The target is a pyrin domain-containing protein from Aplocheiloidei.

Target sequence: MASEQLLKTLENMSNDDFETFKWFLEKPVVEDCKPIPKCHLEDAKRTKIVTKMIESYGDNLAVKVAIEVLRKQRLNDVAEKLKKAYEGE

Starting nanobody, numbered sequentially along the chain: QVQLVESGGGLVQPGGSLRLSCAASRSVSNFLYYGWYRQAPGKERESVASHARRYPPYYADSVKGRFTISRDNAKNTVYLQMNSLKPEDTAVYYCTTLELGSTRYSWGQGTQVTVSS

Backbone model:
């Protein structure tokens, strides 16, 4: 569930937006979450990033972190789509 | 591939200053982001400062207010101004960058900074 929505979100990003997403993951963008170290992000493809996020945070928190990163990137429409897709219909 | 060459390291007393340079083989204005990392003996490489275009620069808490990252497009060079240096700043400092449209980081060979009386 979380992995499918996260992967869909990252696959629809341009390569530059995806690399910027990884740059934010290395930073403490969510105060309660430890950032993912650069050595796990460097050269990682979208599928590996989804795996690393779920391993680091679990399903619910991984999606919340992704939403917050997307907002910091000013990709607010993408953040809202992910939020709605994860919450279901 | 972008080639990066760091310089400006050396031995300095506590409280002193150094300015590190990172000369790039291609235009620094075409970087998606650039940054400085450091590695002390027996420790993992850690982020010091970085800048993704169109976002504010990031600084590690341990260097905020003391270090400043910048670039000079005309000289194709990225800088790290390091002020109020402390012994815990002793490390090899590495420059890294990612060009727009690239998926592969470039890294320099590093420059040694030693802060010691």
């Amino acid at each position: 569930m979380a992995s499918e929505q996260l992967l869909k979100t990252l696959e629809n990003m341009s390569n530059d937006d995806f690399e910027t997403f990884k740059w934010f993951l290395e930073k403490p963008v969510v105060e309660d979450c430890k950032p993912i170290p650069k050595c796990h992000l460097e050269d990682a493809k979208r599928t590996k990033i989804v795996t690393k996020m779920i391993e680091s945070y679990g399903d619910n928190l991984a999606v919340k972190v992704a939403i917050e990163v997307l907002r910091k990137q000013r990709l607010n429409d993408v953040a809202e789509k992910l939020k709605k897709a994860y919450e279901g219909e | 591939q972008v080639q990066l060459v760091e310089s400006g390291g050396g031995l300095v007393q506590p409280g002193g200053s150094l300015r590190l340079s990172c000369a790039a083989s291609r235009s620094v204005s075409n970087f998606l982001y650039y940054g400085w990392y450091r590695q002390a003996p027996g420790k993992e490489r850690e982020s010091v400062a970085s800048h993704a275009r169109r976002y504010p620069p990031y600084y590690a808490d341990s260097v905020k207010g003391r270090f400043t990252i910048s670039r000079d497009n005309a000289k194709n060079t990225v800088y790290l101004q390091m002020n109020s240096l402390k012994p815990e700043d002793t490390a090899v400092y590495y420059c890294t960058t990612l060009e727009l449209g690239s998926t592969r980081y470039s890294w320099g060979q590093g420059t040694q900074v030693t802060v010691s009386s």

All structures and changes in binding below are computed, and none is measured.

## Step 1: Leu32Tyr and Tyr58Thr

The substitutions evaluated are Leu32Tyr and Tyr58Thr, and the result is predicted to bind far more loosely than the starting design. Leu32 in CDR1 rests against the target's Asp16 and Glu19, while Tyr58 in CDR2 covers its Trp23, Lys27 and Pro28. The variant has no reliable placement. Added bulk at 32, the missing ring at 58, or both could be responsible.

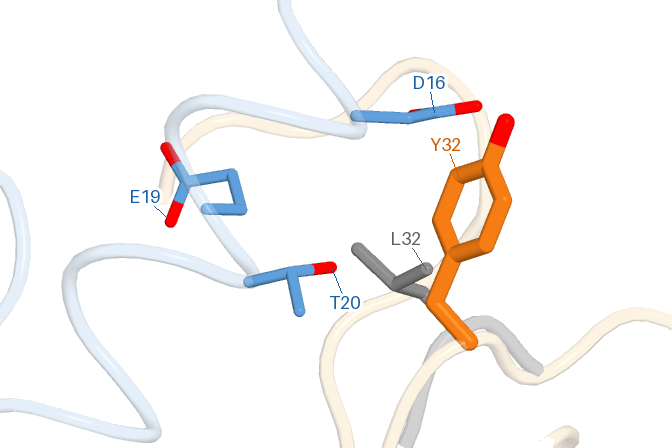
Leu32Tyr overlaid on the earlier pose near Asp16, Glu19 and Thr20, with the old side chain gray, the new one orange and target residues blue. The close-ups each come from a single predicted structure, whose polar contacts are dashed; the text goes by what most predictions agree on, which may be fewer bonds.

## Step 2: Tyr105Asn

In this model, Tyr105Asn appears to leave the nanobody better at binding. The CDR3 tyrosine lies against the target's Lys38 and Glu42, which asparagine only grazes. Next door, the binder's Arg104 gains a salt bridge to the target's Asp43. A smaller polar residue may let the loop settle against this charged patch. Asn105 is carried forward.

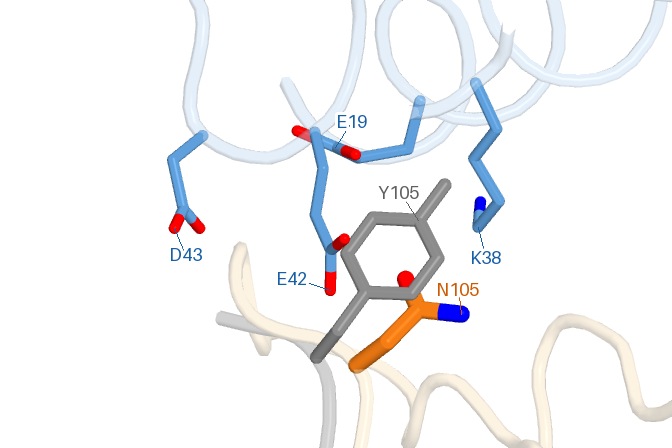
Tyr105Asn with the target's Glu19, Lys38, Glu42 and Asp43.

## Step 3: Ser102Tyr

As a result of Ser102Tyr, predicted affinity decreases. Either side chain at this CDR3 position merely brushes the target's Glu19, but the binder's Gly101 loses its backbone hydrogen bond to the target's Asp16. In this background, the ring may shift the loop without adding useful contact. Ser102 stays.

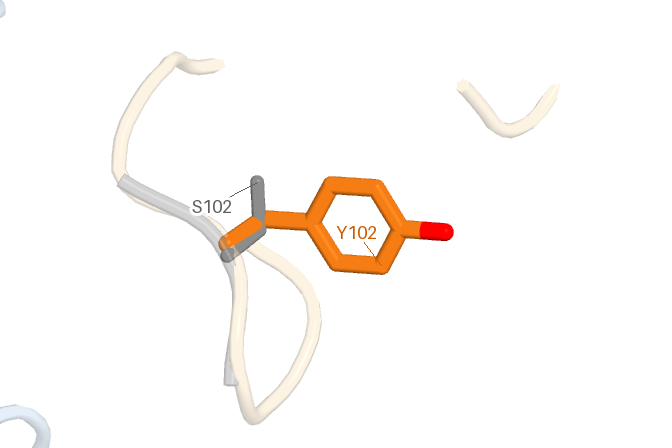
Ser102Tyr, with no target residue close enough to be drawn.

## Step 4: Tyr55Gln

The computed consequence of Tyr55Gln is greatly weakened binding. Tyr55 in CDR2 sits against the target's Thr20, Phe24 and Gln73, and hydrogen-bonds to the Gln73 backbone. With glutamine, no dependable complex emerges. Glutamine can form hydrogen bonds too, so the broad aromatic face is probably what is missed. Tyr55 stays.

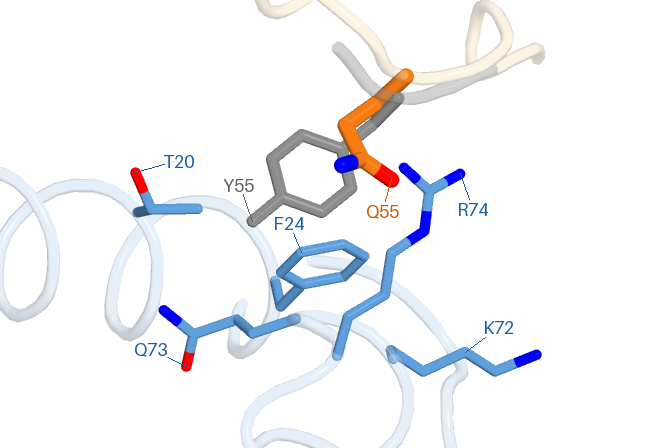
Tyr55Gln overlaid on the earlier pose, with the target's Thr20, Phe24, Lys72, Gln73 and Arg74.

## Step 5: Tyr58Lys

Against the best design so far, Tyr58Lys is predicted to be far weaker. The tyrosine's contacts with the target's Trp23, Lys27 and Pro28 give way to an uncertain pose. Flexible lysine is likely a poor replacement for a flat ring against tryptophan and proline, and it would bring positive charge near the target's Lys27. Tyr58 stays.

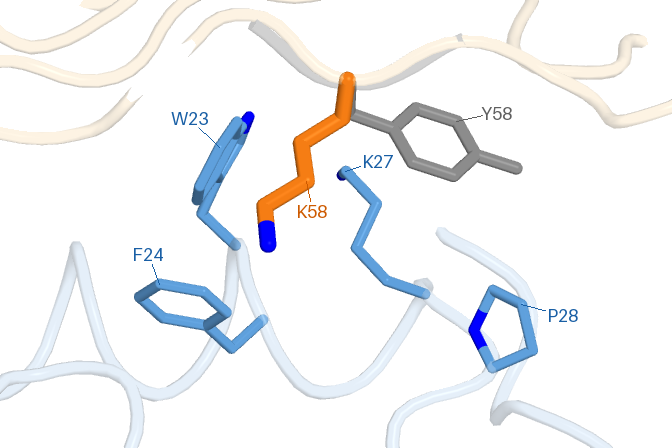
Tyr58Lys overlaid on the earlier pose, with the target's Trp23, Phe24, Lys27 and Pro28.

## Step 6: Ala52Asp and Leu100Lys

With Ala52Asp and Leu100Lys, modelled binding gets far worse. Ala52 in CDR2 touches the target's Trp23, and Leu100 in CDR3 only skims its Asp16. The variant cannot be placed with confidence. Burying a carboxylate against tryptophan could be costly, though the two effects cannot be separated. Neither substitution is kept.

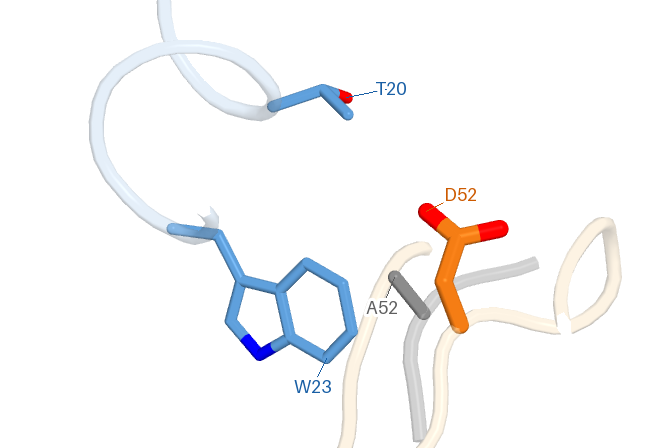
Ala52Asp overlaid on the earlier pose, with the target's Thr20 and Trp23.

## Step 7: His51Val

Here His51Val is evaluated, and it gives a far looser predicted binder than the best design so far. His51 in CDR2 has only marginal contact with the target's Trp23, yet the valine variant finds no convincing pose. The contacts do not explain this, although histidine may support the loop's shape. His51 stays.

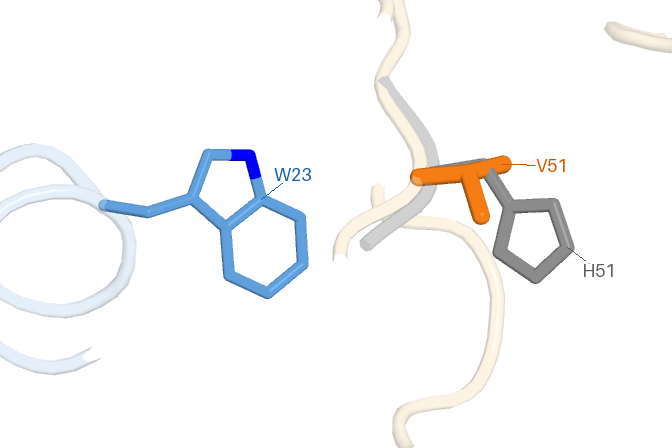
His51Val overlaid on the earlier pose, with the target's Trp23.

## Step 8: Arg54Tyr and Pro56His

In the model, Arg54Tyr and Pro56His leave the nanobody much worse at binding. Arg54 makes a backbone hydrogen bond to the target's Arg74, and Pro56 just reaches its Trp23. The variant's position is unresolved. Both residues flank the binder's Tyr55, so either substitution might disturb the CDR2 turn that presents it. Neither is kept.

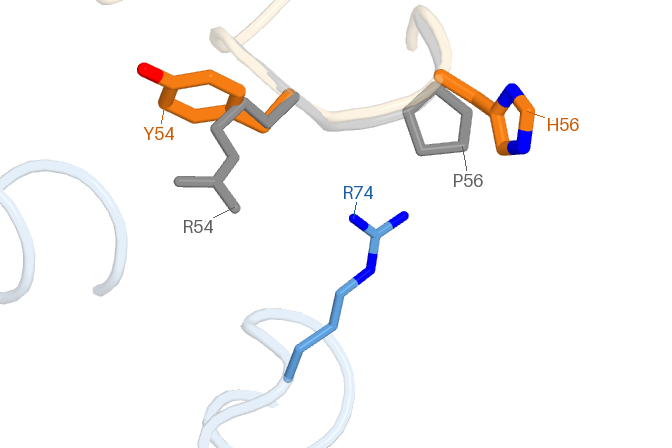
Arg54Tyr and Pro56His overlaid on the earlier pose, with the target's Arg74.

## Step 9: Ala52Val

Ala52Val causes computed affinity to decrease. Valine keeps alanine's contact with the target's Trp23 and also reaches its Thr20. More contact does not help here, perhaps because the branched side chain crowds the site or strains the loop. Ala52 stays.

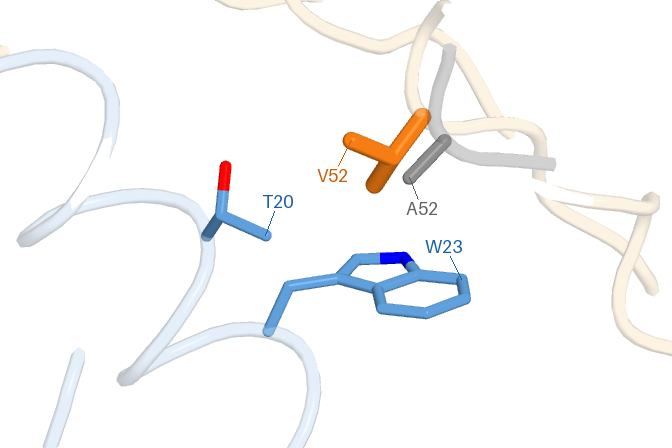
Ala52Val with the target's Thr20 and Trp23.

## Step 10: Ala52Pro

The predicted consequence of Ala52Pro is strengthened binding. Both residues lie against the target's Trp23, so no new partner explains the gain. Proline's compact ring may suit the tryptophan better than branched valine does, and it may stiffen CDR2 in a useful shape. Pro52 is carried forward.

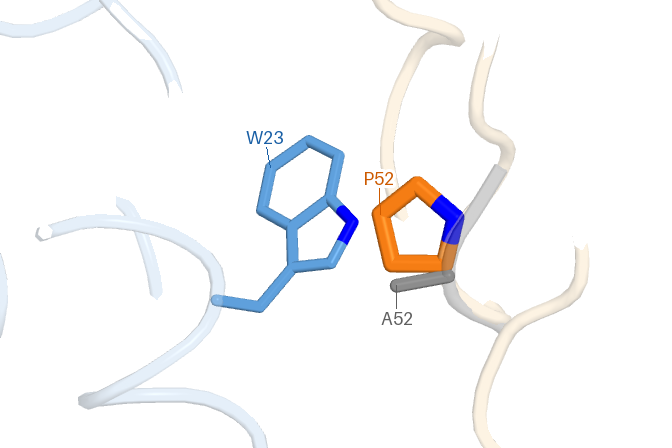
Ala52Pro with the target's Trp23.

## Step 11: Ser102Tyr and Asn105Asp

Compared with the best design so far, Ser102Tyr with Asn105Asp is predicted to be stronger. Position 102 still only brushes the target's Glu19. Asn105 now rests against the target's Lys38, and aspartate turns this into a salt bridge. It also makes a backbone hydrogen bond to the target's Glu42, despite their like charges.

Elsewhere, the binder's Tyr55 gains contact with the target's Lys72. Framework Tyr37 loses its packing against the target's Glu26 and Lys38, and framework Trp107 also leaves that lysine. The salt bridge is a plausible source of the gain, since Ser102Tyr alone was unfavorable earlier, but Asn105Asp is never tested by itself. Both are carried forward.

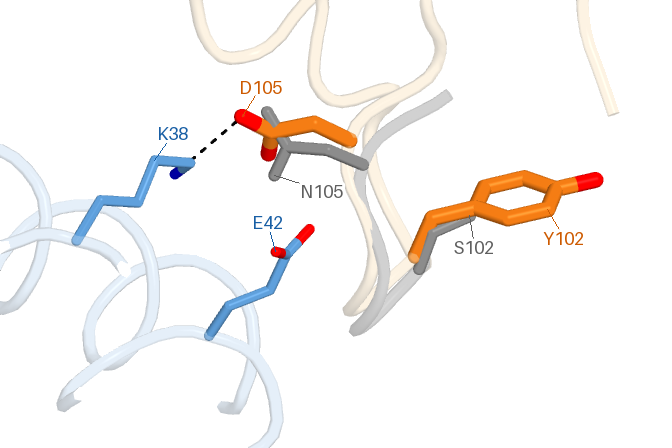
Asn105Asp and Ser102Tyr with the target's Lys38 and Glu42.

## Step 12: Tyr33Gln and Tyr58Arg

As for Tyr33Gln with Tyr58Arg, predicted binding gets far worse. Tyr33 in CDR1 leans on the target's Trp23 and hydrogen-bonds to its Lys38, while Tyr58 now spans the target's Trp23, Lys27, Pro28 and Val29. No credible pose remains. Stripping aromatic rings from around the tryptophan is a likely cause, though each substitution's share is unknown. Both tyrosines stay.

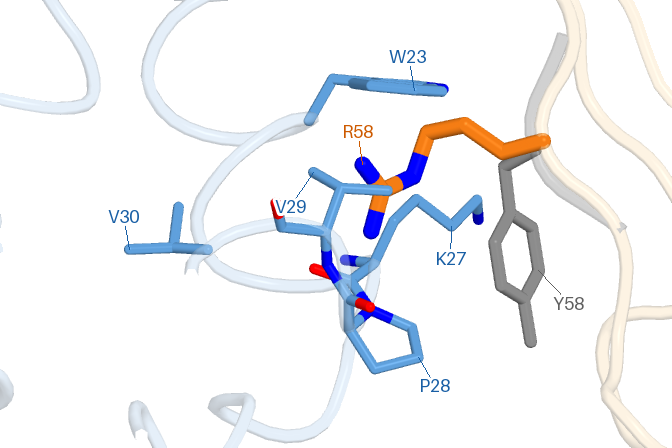
Tyr58Arg overlaid on the earlier pose, with the target's Trp23, Lys27, Pro28, Val29 and Val30.

## Step 13: Leu100Met

Leu100Met is evaluated next, and is expected to bind about as tightly as the best design so far. Methionine, like leucine, only skims the target's Asp16. This peripheral position seems to tolerate a similar hydrophobic residue. Leu100 stays.

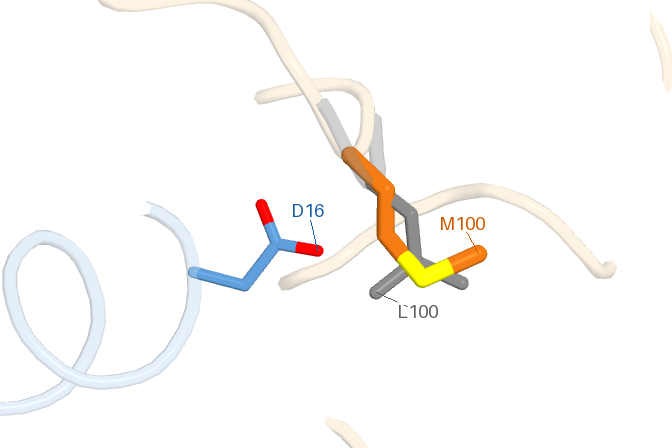
Leu100Met with the target's Asp16.

## Step 14: Tyr58Asn

In this model, Tyr58Asn appears to leave the nanobody far worse at binding. Without the ring lying across the target's Trp23, Lys27, Pro28 and Val29, the pose is unreliable. Neutral asparagine fares as poorly as lysine, suggesting that the lost aromatic surface matters more than charge. Tyr58 stays.

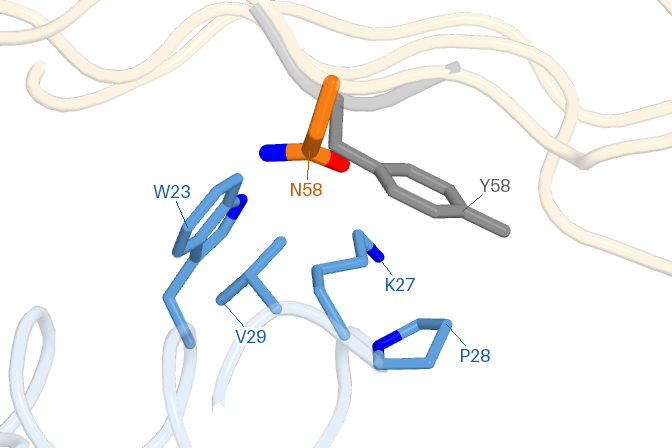
Tyr58Asn overlaid on the earlier pose, with the target's Trp23, Lys27, Pro28 and Val29.

## Step 15: Pro52Gly and Leu100Pro

As a result of Pro52Gly and Leu100Pro, predicted affinity drops steeply. Pro52 meets the target's Trp23 and Leu100 grazes its Asp16, but the variant has no trustworthy placement. Glycine removes a side chain and may loosen CDR2, while proline could distort CDR3. Either could be responsible, and neither is kept.

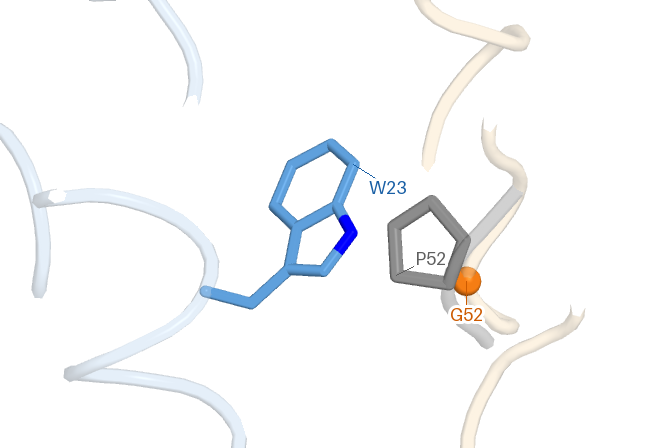
Pro52Gly overlaid on the earlier pose, with the target's Trp23.

## Step 16: Ser50Met

The modelled consequence of Ser50Met is severely weakened binding. Ser50 in CDR2 both touches and hydrogen-bonds to the target's Trp23, whereas the methionine variant yields no secure pose. Methionine lacks the hydroxyl and is probably too long for the space. Ser50 stays.

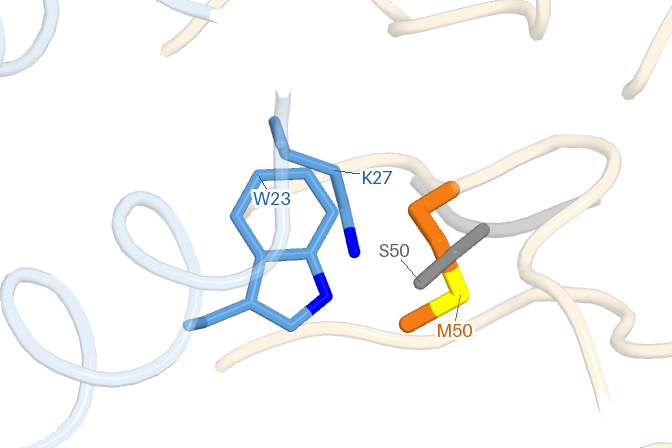
Ser50Met with the target's Trp23 and Lys27.

## What this target wants

The best design overall comes from step 11. It differs from the start by Ala52Pro, Ser102Tyr and Tyr105Asp, and is predicted to bind far better, with a confidently modelled interface.

Final sequence: QVQLVESGGGLVQPGGSLRLSCAASRSVSNFLYYGWYRQAPGKERESVASHPRRYPPYYADSVKGRFTISRDNAKNTVYLQMNSLKPEDTAVYYCTTLELGYTRDSWGQGTQVTVSS

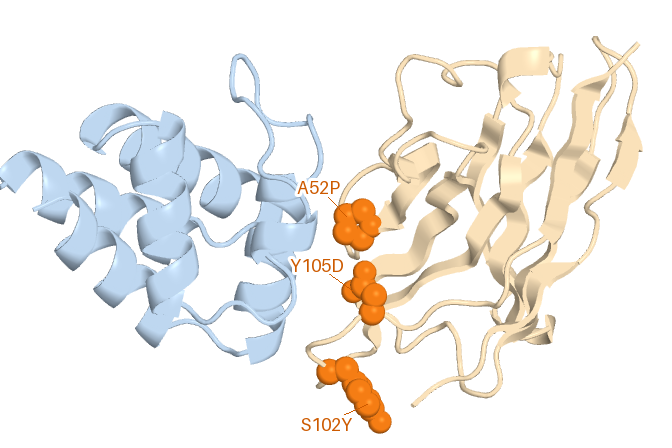
The final complex, with the target pale blue, the binder pale orange and side chains that differ from the start as orange spheres.

The predictions favor a close fit around the target's Trp23. The binder's Tyr33, Tyr55 and Tyr58 surround it, with Tyr55 extending to the target's Phe24 and Lys72, and Tyr58 to its Lys27, Pro28 and Val29. Single substitutions support keeping the rings at 55 and 58, while Tyr33 is changed only in a pair. Closer in, the model prefers a small hydrogen-bonding serine at 50 and a compact proline at 52, with His51 retained between them.

At the charged patch, the predictions favor polar, complementary CDR3 residues: Asp105 for the target's Lys38, and Arg104 and Thr103 for its Asp43. The binder's Gly101 backbone hydrogen-bonds to the target's Asp16, and framework Tyr37 and Ser47 add hydrogen bonds to its Lys27. Position 100 accepts leucine or methionine, and Tyr102 has no demonstrated benefit of its own.

The predictions argue against trading the CDR2 tyrosines for polar or charged side chains, placing methionine at 50 or valine at 51 or 52, and changing both residues that flank Tyr55.